Q: The target is a DUF473 domain-containing protein from the TACK group, with this sequence: MRMEEYKIAVVISSGRAVISLLRYLSPLTSERIAMSLPLEGIVVNAGNAIYISLDIEGTLEGVTNQLKAGEVGMNVERKMMIIALRNIKLDFRATRLGIVREGLEVISAAKTGEKARIERI

The starting binder is a nanobody: QVQLQESGGGLVQAGGSLRLSCAASGTISRLFSMGWYRQAPGKEREFVATIIIFLPPKYADSVKGRFTISRDNAKNTVYLQMNSLKPEDTAVYYCAVTLFSGADLKYWGQGTQVTVSS

Structure prediction before any mutation:
């Protein structure tokens, strides 16, 4: 059985992180993200998570209100990608997108207001 | 083209309370930050409070514990609850916002007067 995924990079001033978007979690949203790249977003570093704006219409699917460290989700209403730095519980429902493969430490150092470039690999 | 409409200013006795509102409208997609600044006569504009989405509010030291900022993202509106007002809080209060849409521009309201009498 073959799992479909899209690999993407999140590039900030200090380096990059590699994320796998896992199609089985969010088939509509992960595909729309991958097909819309490259994009540029604005970082919000909340300490327990990194949020990055995405100007993409997502779909609420693969729904969760929590993410484990290294997991990636999306706030569809706010159009924000969420990279969990710790196990977190969300005050909203999110679409699960995938997982950080590399560079979690790098992305954890991103500064609020910093631009992030999001690219397909 | 962002329009900001402030309201809620006025004259109040020392120790009293006021609630300021600022509604953002026009060509807006999503608000990144919303906040309040103030300017007393003969002084420079100074920071009061700000709220960035998903972050806790930040306050100037002079207002911590007395002022509370909040936002209603559905209405694109920010509020400033001002309690235990002092004569030194007398100023024109300005709303300021920034957008996610790649704009580096800070948008300013026209200001609302707050006067605290002793």
């Amino acid at each position: 059985m073959r799992m479909e995924e899209y690999k993407i990079a999140v590039v900030i001033s200090s380096g990059r992180a590699v994320i796998s978007l896992l199609r089985y979690l969010s088939p509509l949203t992960s595909e729309r993200i991958a097909m819309s790249l490259p994009l540029e977003g604005i970082v919000v570093n909340a300490g327990n998570a990194i949020y990055i704006s995405l100007d993409i219409e997502g779909t609420l699917e693969g729904v969760t209100n929590q993410l484990k460290a290294g997991e990636v989700g999306m706030n569809v209403e706010r159009k924000m990608m969420i990279i969990a730095l710790r196990n977190i519980k969300l005050d909203f429902r999110a679409t699960r997108l995938g997982i950080v493969r590399e560079g979690l430490e790098v992305i954890s150092a991103a500064k609020t207001g910093e631009k992030a470039r999001i690219e397909r690999i | 083209q962002v329009q900001l409409q402030e309201s809620g200013g006025g004259l109040v006795q020392a120790g009293g309370s006021l609630r300021l509102s600022c509604a953002a409208s026009g060509t807006i997609s999503r608000l990144f930050s919303m906040g309040w600044y103030r300017q007393a006569p003969g002084k420079e504009r100074e920071f009061v409070a700000t709220i960035i989405i998903f972050l806790p509010p930040k306050y100037a030291d002079s207002v911590k514990g007395r002022f509370t900022i909040s936002r209603d993202n559905a209405k694109n509106t920010v509020y400033l609850q001002m309690n235990s007002l002092k004569p030194e809080d007398t100023a024109v209060y300005y709303c300021a916002v920034t957008l996610f849409s790649g704009a580096d521009l800070k948008y300013w309201g026209q200001g609302t007067q707050v006067t605290v009498s002793s």

How does it sit, numbering each chain sequentially?

A: It lies against a largely nonpolar patch of strands. In CDR1, Arg30 hydrogen-bonds to the backbone of target Arg78 and leans on Lys79, while binder Phe32 covers target Ile42 and Val44. In CDR2, Ile53 meets target Arg78, Phe54 nestles among target Tyr51, Arg78, Met80 and Phe92, and Leu55 touches target Val44 and Ala46. From CDR3, Phe100 reaches target Ile42, Ser53 and Met80.

All structures and outcomes here are predictions, untested by experiment. Each trial is compared with the template, the best design up to that point.

Q: Would I52S with L55G strengthen the binder's grip?

A: No, the predicted grip is far weaker. Binder Ile52 grazes target Val44 and Thr112, close to where Leu55 rests, and the variant has no reliable placement. Serine and glycine probably strip nonpolar cover from target Val44.

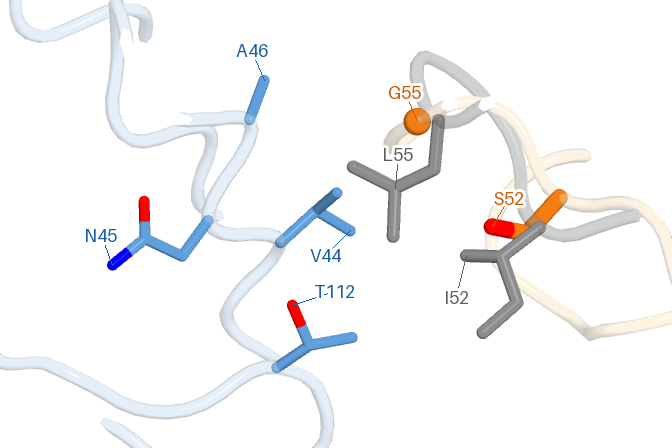
I52S and L55G overlaid on the template's pose near target Val44, Ala46 and Thr112, with old side chains gray, new ones orange and target residues blue. In every panel, a dashed line is a polar contact in that particular model; only those that persist from model to model count as bonds in the text.

Q: Would I52D with I53K be a gain or a loss?

A: A large predicted loss. The isoleucines lie by target Val44, Thr112 and Arg78, but their charged replacements cannot be placed confidently. Aspartate may be costly to bury, and lysine may repel target Arg78.

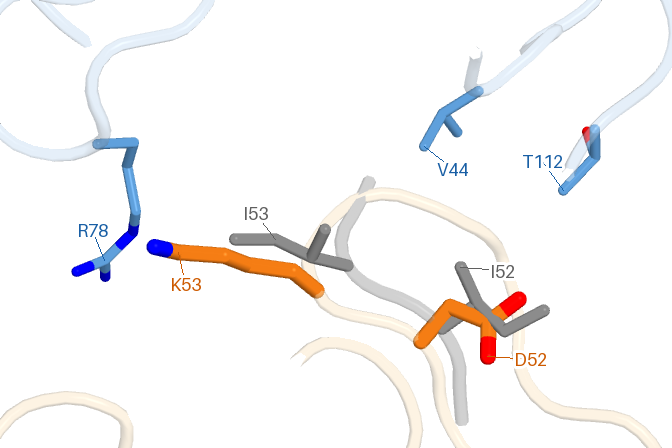
I52D and I53K on the template's pose, with target Val44, Arg78 and Thr112.

Q: Does I53V with F54L make the binder stickier?

A: No, it is modelled as about equally sticky, so the template stays. Binder Val53 only brushes target Val44 and Arg78, while Leu54 keeps target Tyr51, Arg78 and Met80 but loses Phe92. Elsewhere, binder Ala103 gains target Ile42, and Arg30 stops leaning on target Lys79. Smaller nonpolar side chains seem adequate here.

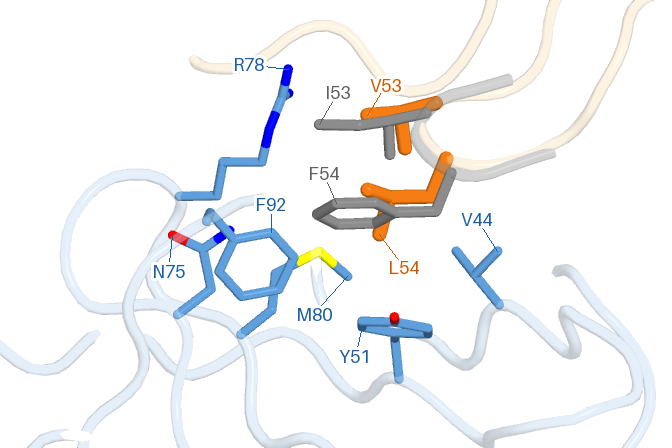
I53V and F54L with target Val44, Tyr51, Arg78, Met80 and Phe92.

Q: How would you characterise R30L with F100H?

A: Unfavourable: predicted binding suffers. No dependable pose emerges. Leucine lacks arginine's side-chain donors for bonding to the backbone of target Arg78, and histidine is a more polar partner for target Ile42 and Met80. Either swap could be responsible.

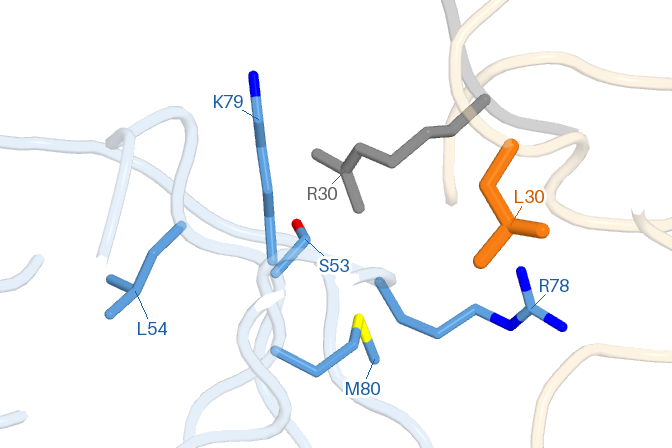
R30L on the template's pose, with target Leu54, Arg78 and Lys79.

Q: Would F32Y tighten the grip?

A: No, computed binding stays roughly where it was, and the swap is not kept. Tyrosine covers target Ile42 and Val44 as phenylalanine does, suggesting that the ring does the work and the hydroxyl adds little.

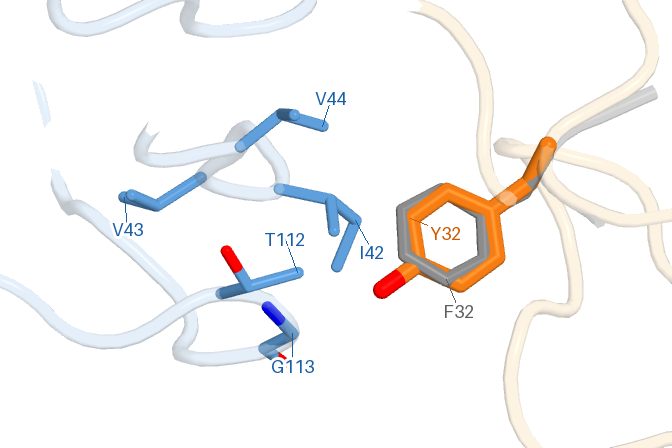
F32Y with target Ile42, Val44, Thr112 and Gly113.

Q: Is F32M with L99G a gain or a loss?

A: A heavy loss in the prediction. The ring over target Ile42 and Val44 is gone, and the binder's position becomes uncertain. Binder Leu99 has no lasting target contact, but glycine there could loosen CDR3, so the missing ring may not be the only cause.

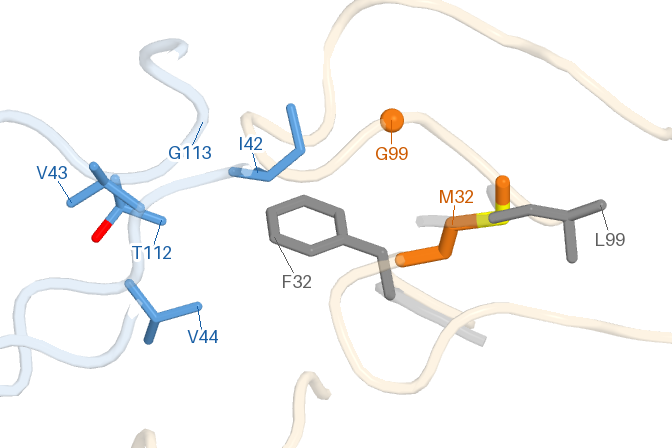
F32M and L99G on the template's pose, with target Ile42 and Val44.

Q: Does I53L with F100D make it stickier?

A: No, it is expected to be far less sticky. The original residues meet target Arg78 and the Ile42, Ser53 and Met80 patch respectively, whereas the variant finds no convincing fit. Burying aspartate on that greasy patch is a likely cost, though the leucine may contribute.

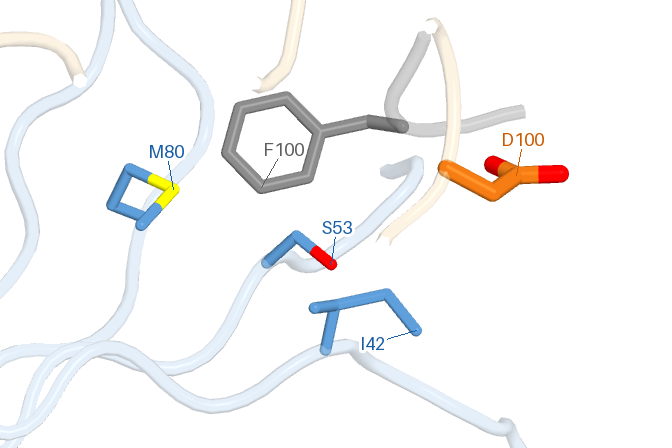
F100D on the template's pose, with target Ile42, Ser53 and Met80.

Q: What is the effect of A103V?

A: Favourable: predicted binding improves. Binder Ala103 makes no consistent contact, while valine rests against target Ile42. Its extra methyl groups plausibly extend the nonpolar interface. Val103 joins the template.

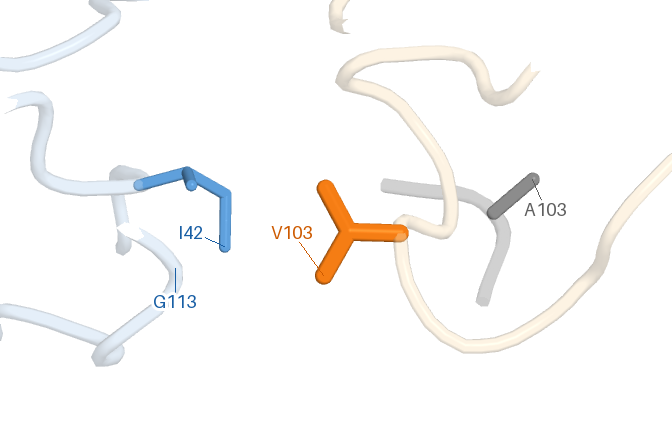
A103V near target Ile42 and Gly113, with the old binder overlaid on the new pose.

Q: Would I53P strengthen the grip?

A: No, it greatly weakens the modelled grip. Binder Ile53 now only skims target Val44 and Arg78, yet proline leaves no trustworthy pose. Such light contacts hardly explain that, but proline's constrained backbone may distort CDR2.

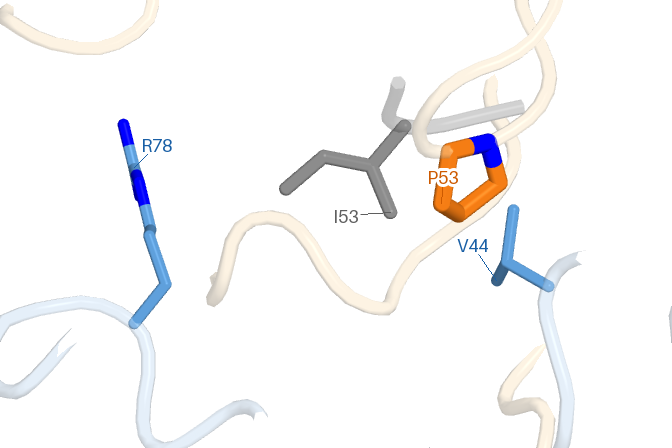
I53P on the template's pose, with target Val44 and Arg78.

Q: Would F32Y with I53Y be a gain or a loss?

A: A large computed loss. Binder Phe32 covers target Ile42 and Val44, and Ile53 skims target Val44 and Arg78, but with both tyrosines the placement is unclear. F32Y alone is neutral on the earlier template, so crowding at binder position 53 is the likelier explanation.

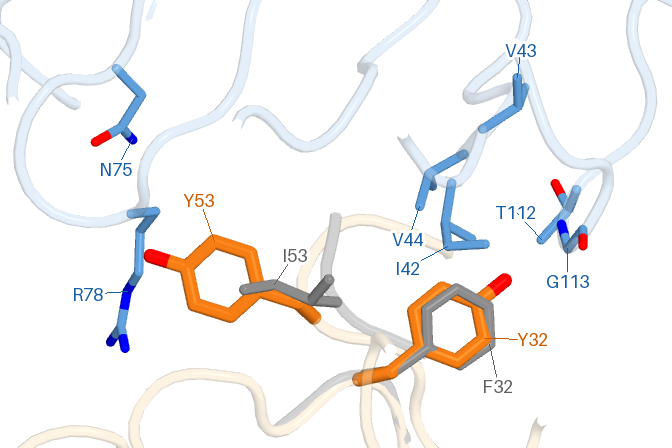
F32Y and I53Y on the template's pose, with target Ile42, Val44, Asn75 and Arg78.

Q: Does T98S with V103A make it stickier?

A: No, less sticky, by prediction. Binder position 98 has no regular target contact either way. Ala103 still touches target Ile42 here, but offers less surface than valine. That fits the earlier benefit of A103V, although T98S may also matter.

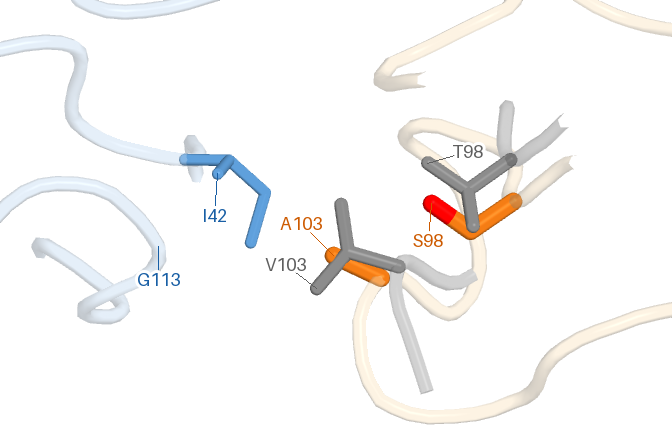
T98S and V103A with target Ile42 and Gly113.

Q: How would you characterise L105K with K106T?

A: Favourable: modelled binding improves, and both swaps enter the template. Neither CDR3 position holds on to the target before or after, so the contacts don't explain the gain.

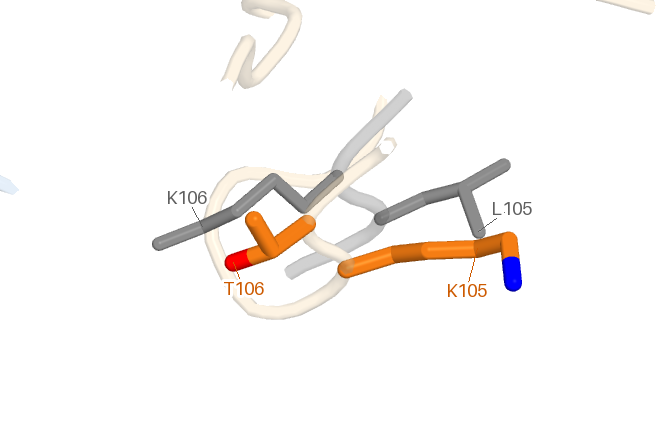
L105K and K106T, with no target residue near enough to draw.

Q: Would F32Y with F100W strengthen the grip?

A: No, the expected grip is much weaker. Binder Phe32 now meets target Thr112 and Gly113 as well as Ile42 and Val44, and binder Phe100 shares target Ile42. The variant cannot be positioned reliably, perhaps because enlarging both rings overfills that space.

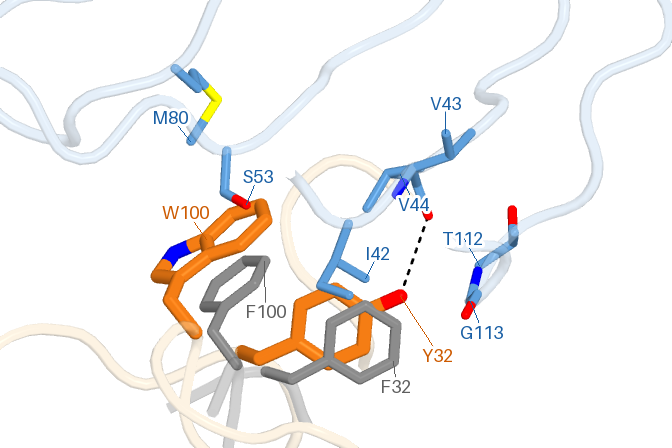
F32Y and F100W with target Ile42, Val44, Ser53 and Met80.

Q: Is G102N a gain or a loss?

A: Neither one, as predicted, so binder Gly102 stays. Neither glycine nor asparagine engages the target steadily, and there seems to be room for the added side chain.

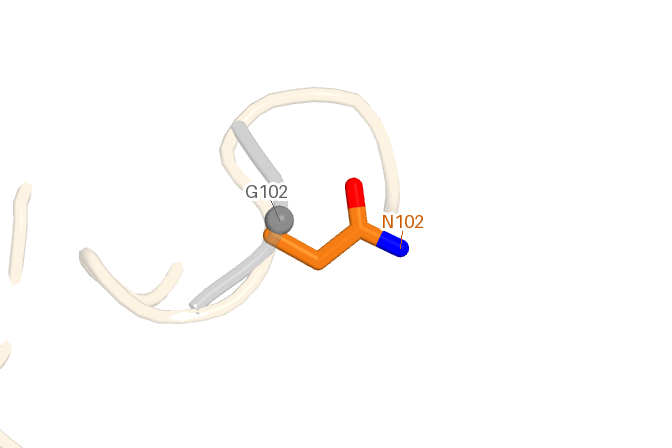
G102N, with no target residue close enough to show.

Q: Does L31I make the binder stickier?

A: No, it is computed to be less sticky. Neither side chain keeps contact with the target, and binding declines in the model even though binder Arg30 gains a contact with target Lys79. The contacts leave this unexplained.

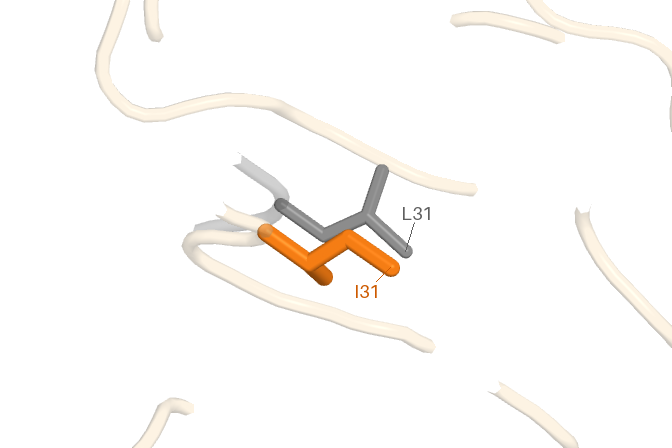
L31I, with no target residue within drawing range.

Q: What is the effect of L31I with T98K?

A: Favourable: predicted binding improves, and the template takes both. Neither position has a stable target contact before or after. Since L31I alone does worse, T98K appears to supply the benefit, at least alongside Ile31. It might act through loop shape or charge.

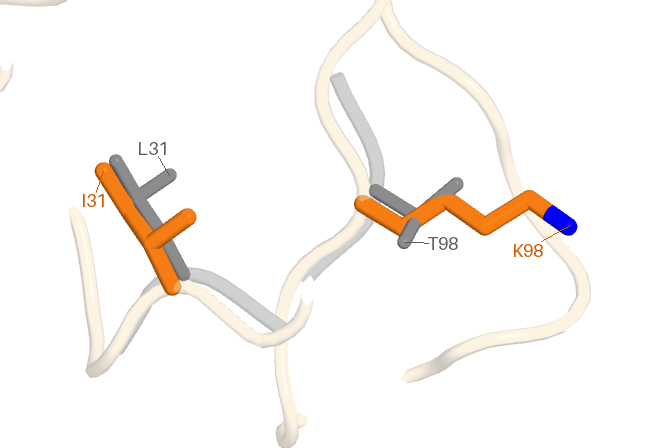
L31I and T98K, with no target residue near enough to draw.

Q: Would I52A with L55M strengthen the grip?

A: No, the modelled grip weakens sharply. Binder Ile52 now sits against target Val44 and Thr112, and alanine loses both. Met55 keeps target Val44 but trades Ala46 for Asn45, while binder Ile53 settles against target Arg78. Lost nonpolar packing is a plausible cause, though the swaps cannot be separated.

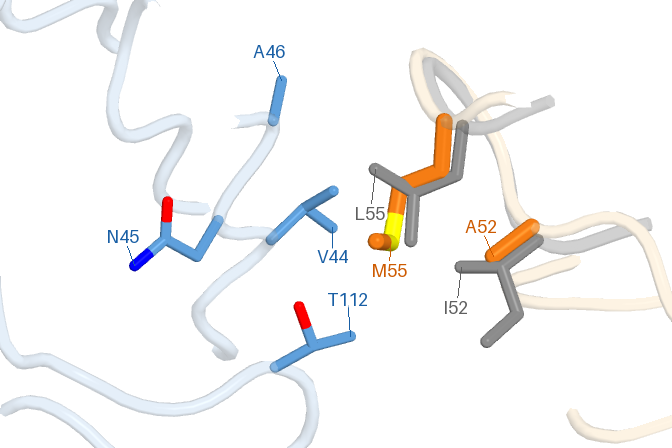
I52A and L55M with target Val44, Asn45, Ala46 and Thr112.

Q: On this template, would G102N be a gain or a loss?

A: Again neither, in the prediction, and glycine is retained. Binder position 102 still makes no persistent contact with either residue in place.

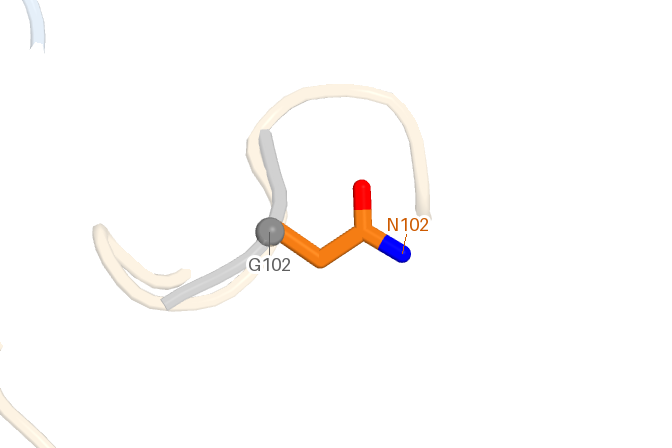
G102N, with no target residue close enough to show.

Q: Does K105L make it stickier?

A: No, it is predicted to be about equally sticky, so binder Lys105 stays. Neither residue has a regular partner on the target. This hints that K106T matters more in the earlier pair, although the template has since changed.

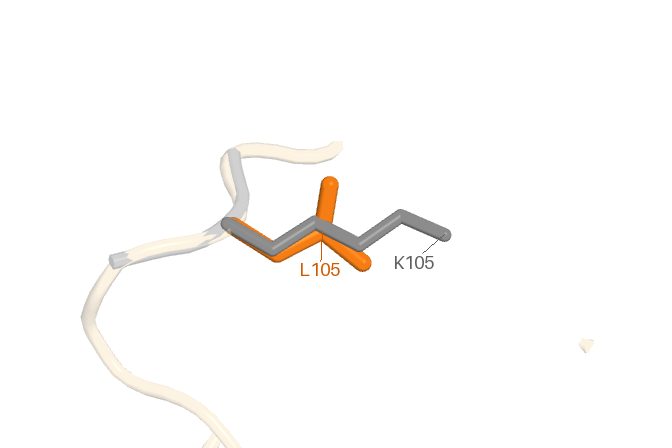
K105L, with no target residue within drawing range.

Q: Which design comes out best overall?

A: The one carrying L31I, T98K, A103V, L105K and K106T: QVQLQESGGGLVQAGGSLRLSCAASGTISRIFSMGWYRQAPGKEREFVATIIIFLPPKYADSVKGRFTISRDNAKNTVYLQMNSLKPEDTAVYYCAVKLFSGVDKTYWGQGTQVTVSS

Its predicted binding is far better than the starting design's, with moderate confidence in the interface. Of the changed residues, only Val103 consistently touches the target.

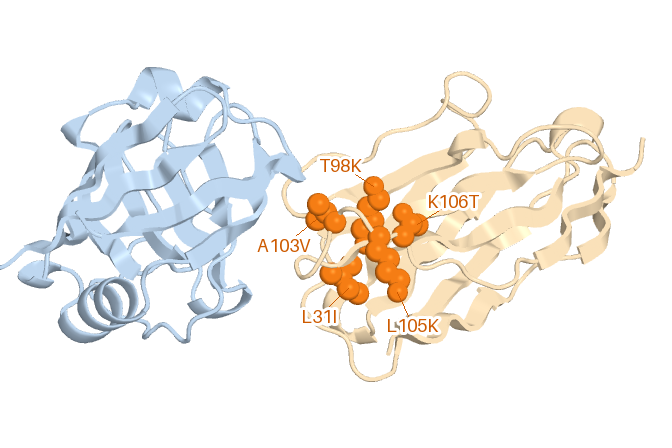
The final complex, with the target pale blue, the binder pale orange and side chains that differ from the start as orange spheres.

Q: So what does this target want from a binder?

A: The predictions favour closely fitted nonpolar cover over target Ile42, Val44 and Met80. The binder supplies it with rings at Phe32 and Phe100 and aliphatic side chains at Ile52, Leu55 and Val103. Binder Phe54 fills the site by target Tyr51 and Phe92, where leucine also seems acceptable. At the edge, binder Arg30 hydrogen-bonds to the backbone of target Leu54, Arg78 and Lys79, and framework Asn73 rests on target Arg78.

They disfavour proline at binder position 53 and, on the evidence of paired swaps, shrinking Ile52, putting charge at 52, 53 or 100, or enlarging neighbouring interface residues together. They also favour exploring loop positions outside the contact patch, such as 98 and 106, while keeping the nonpolar core intact.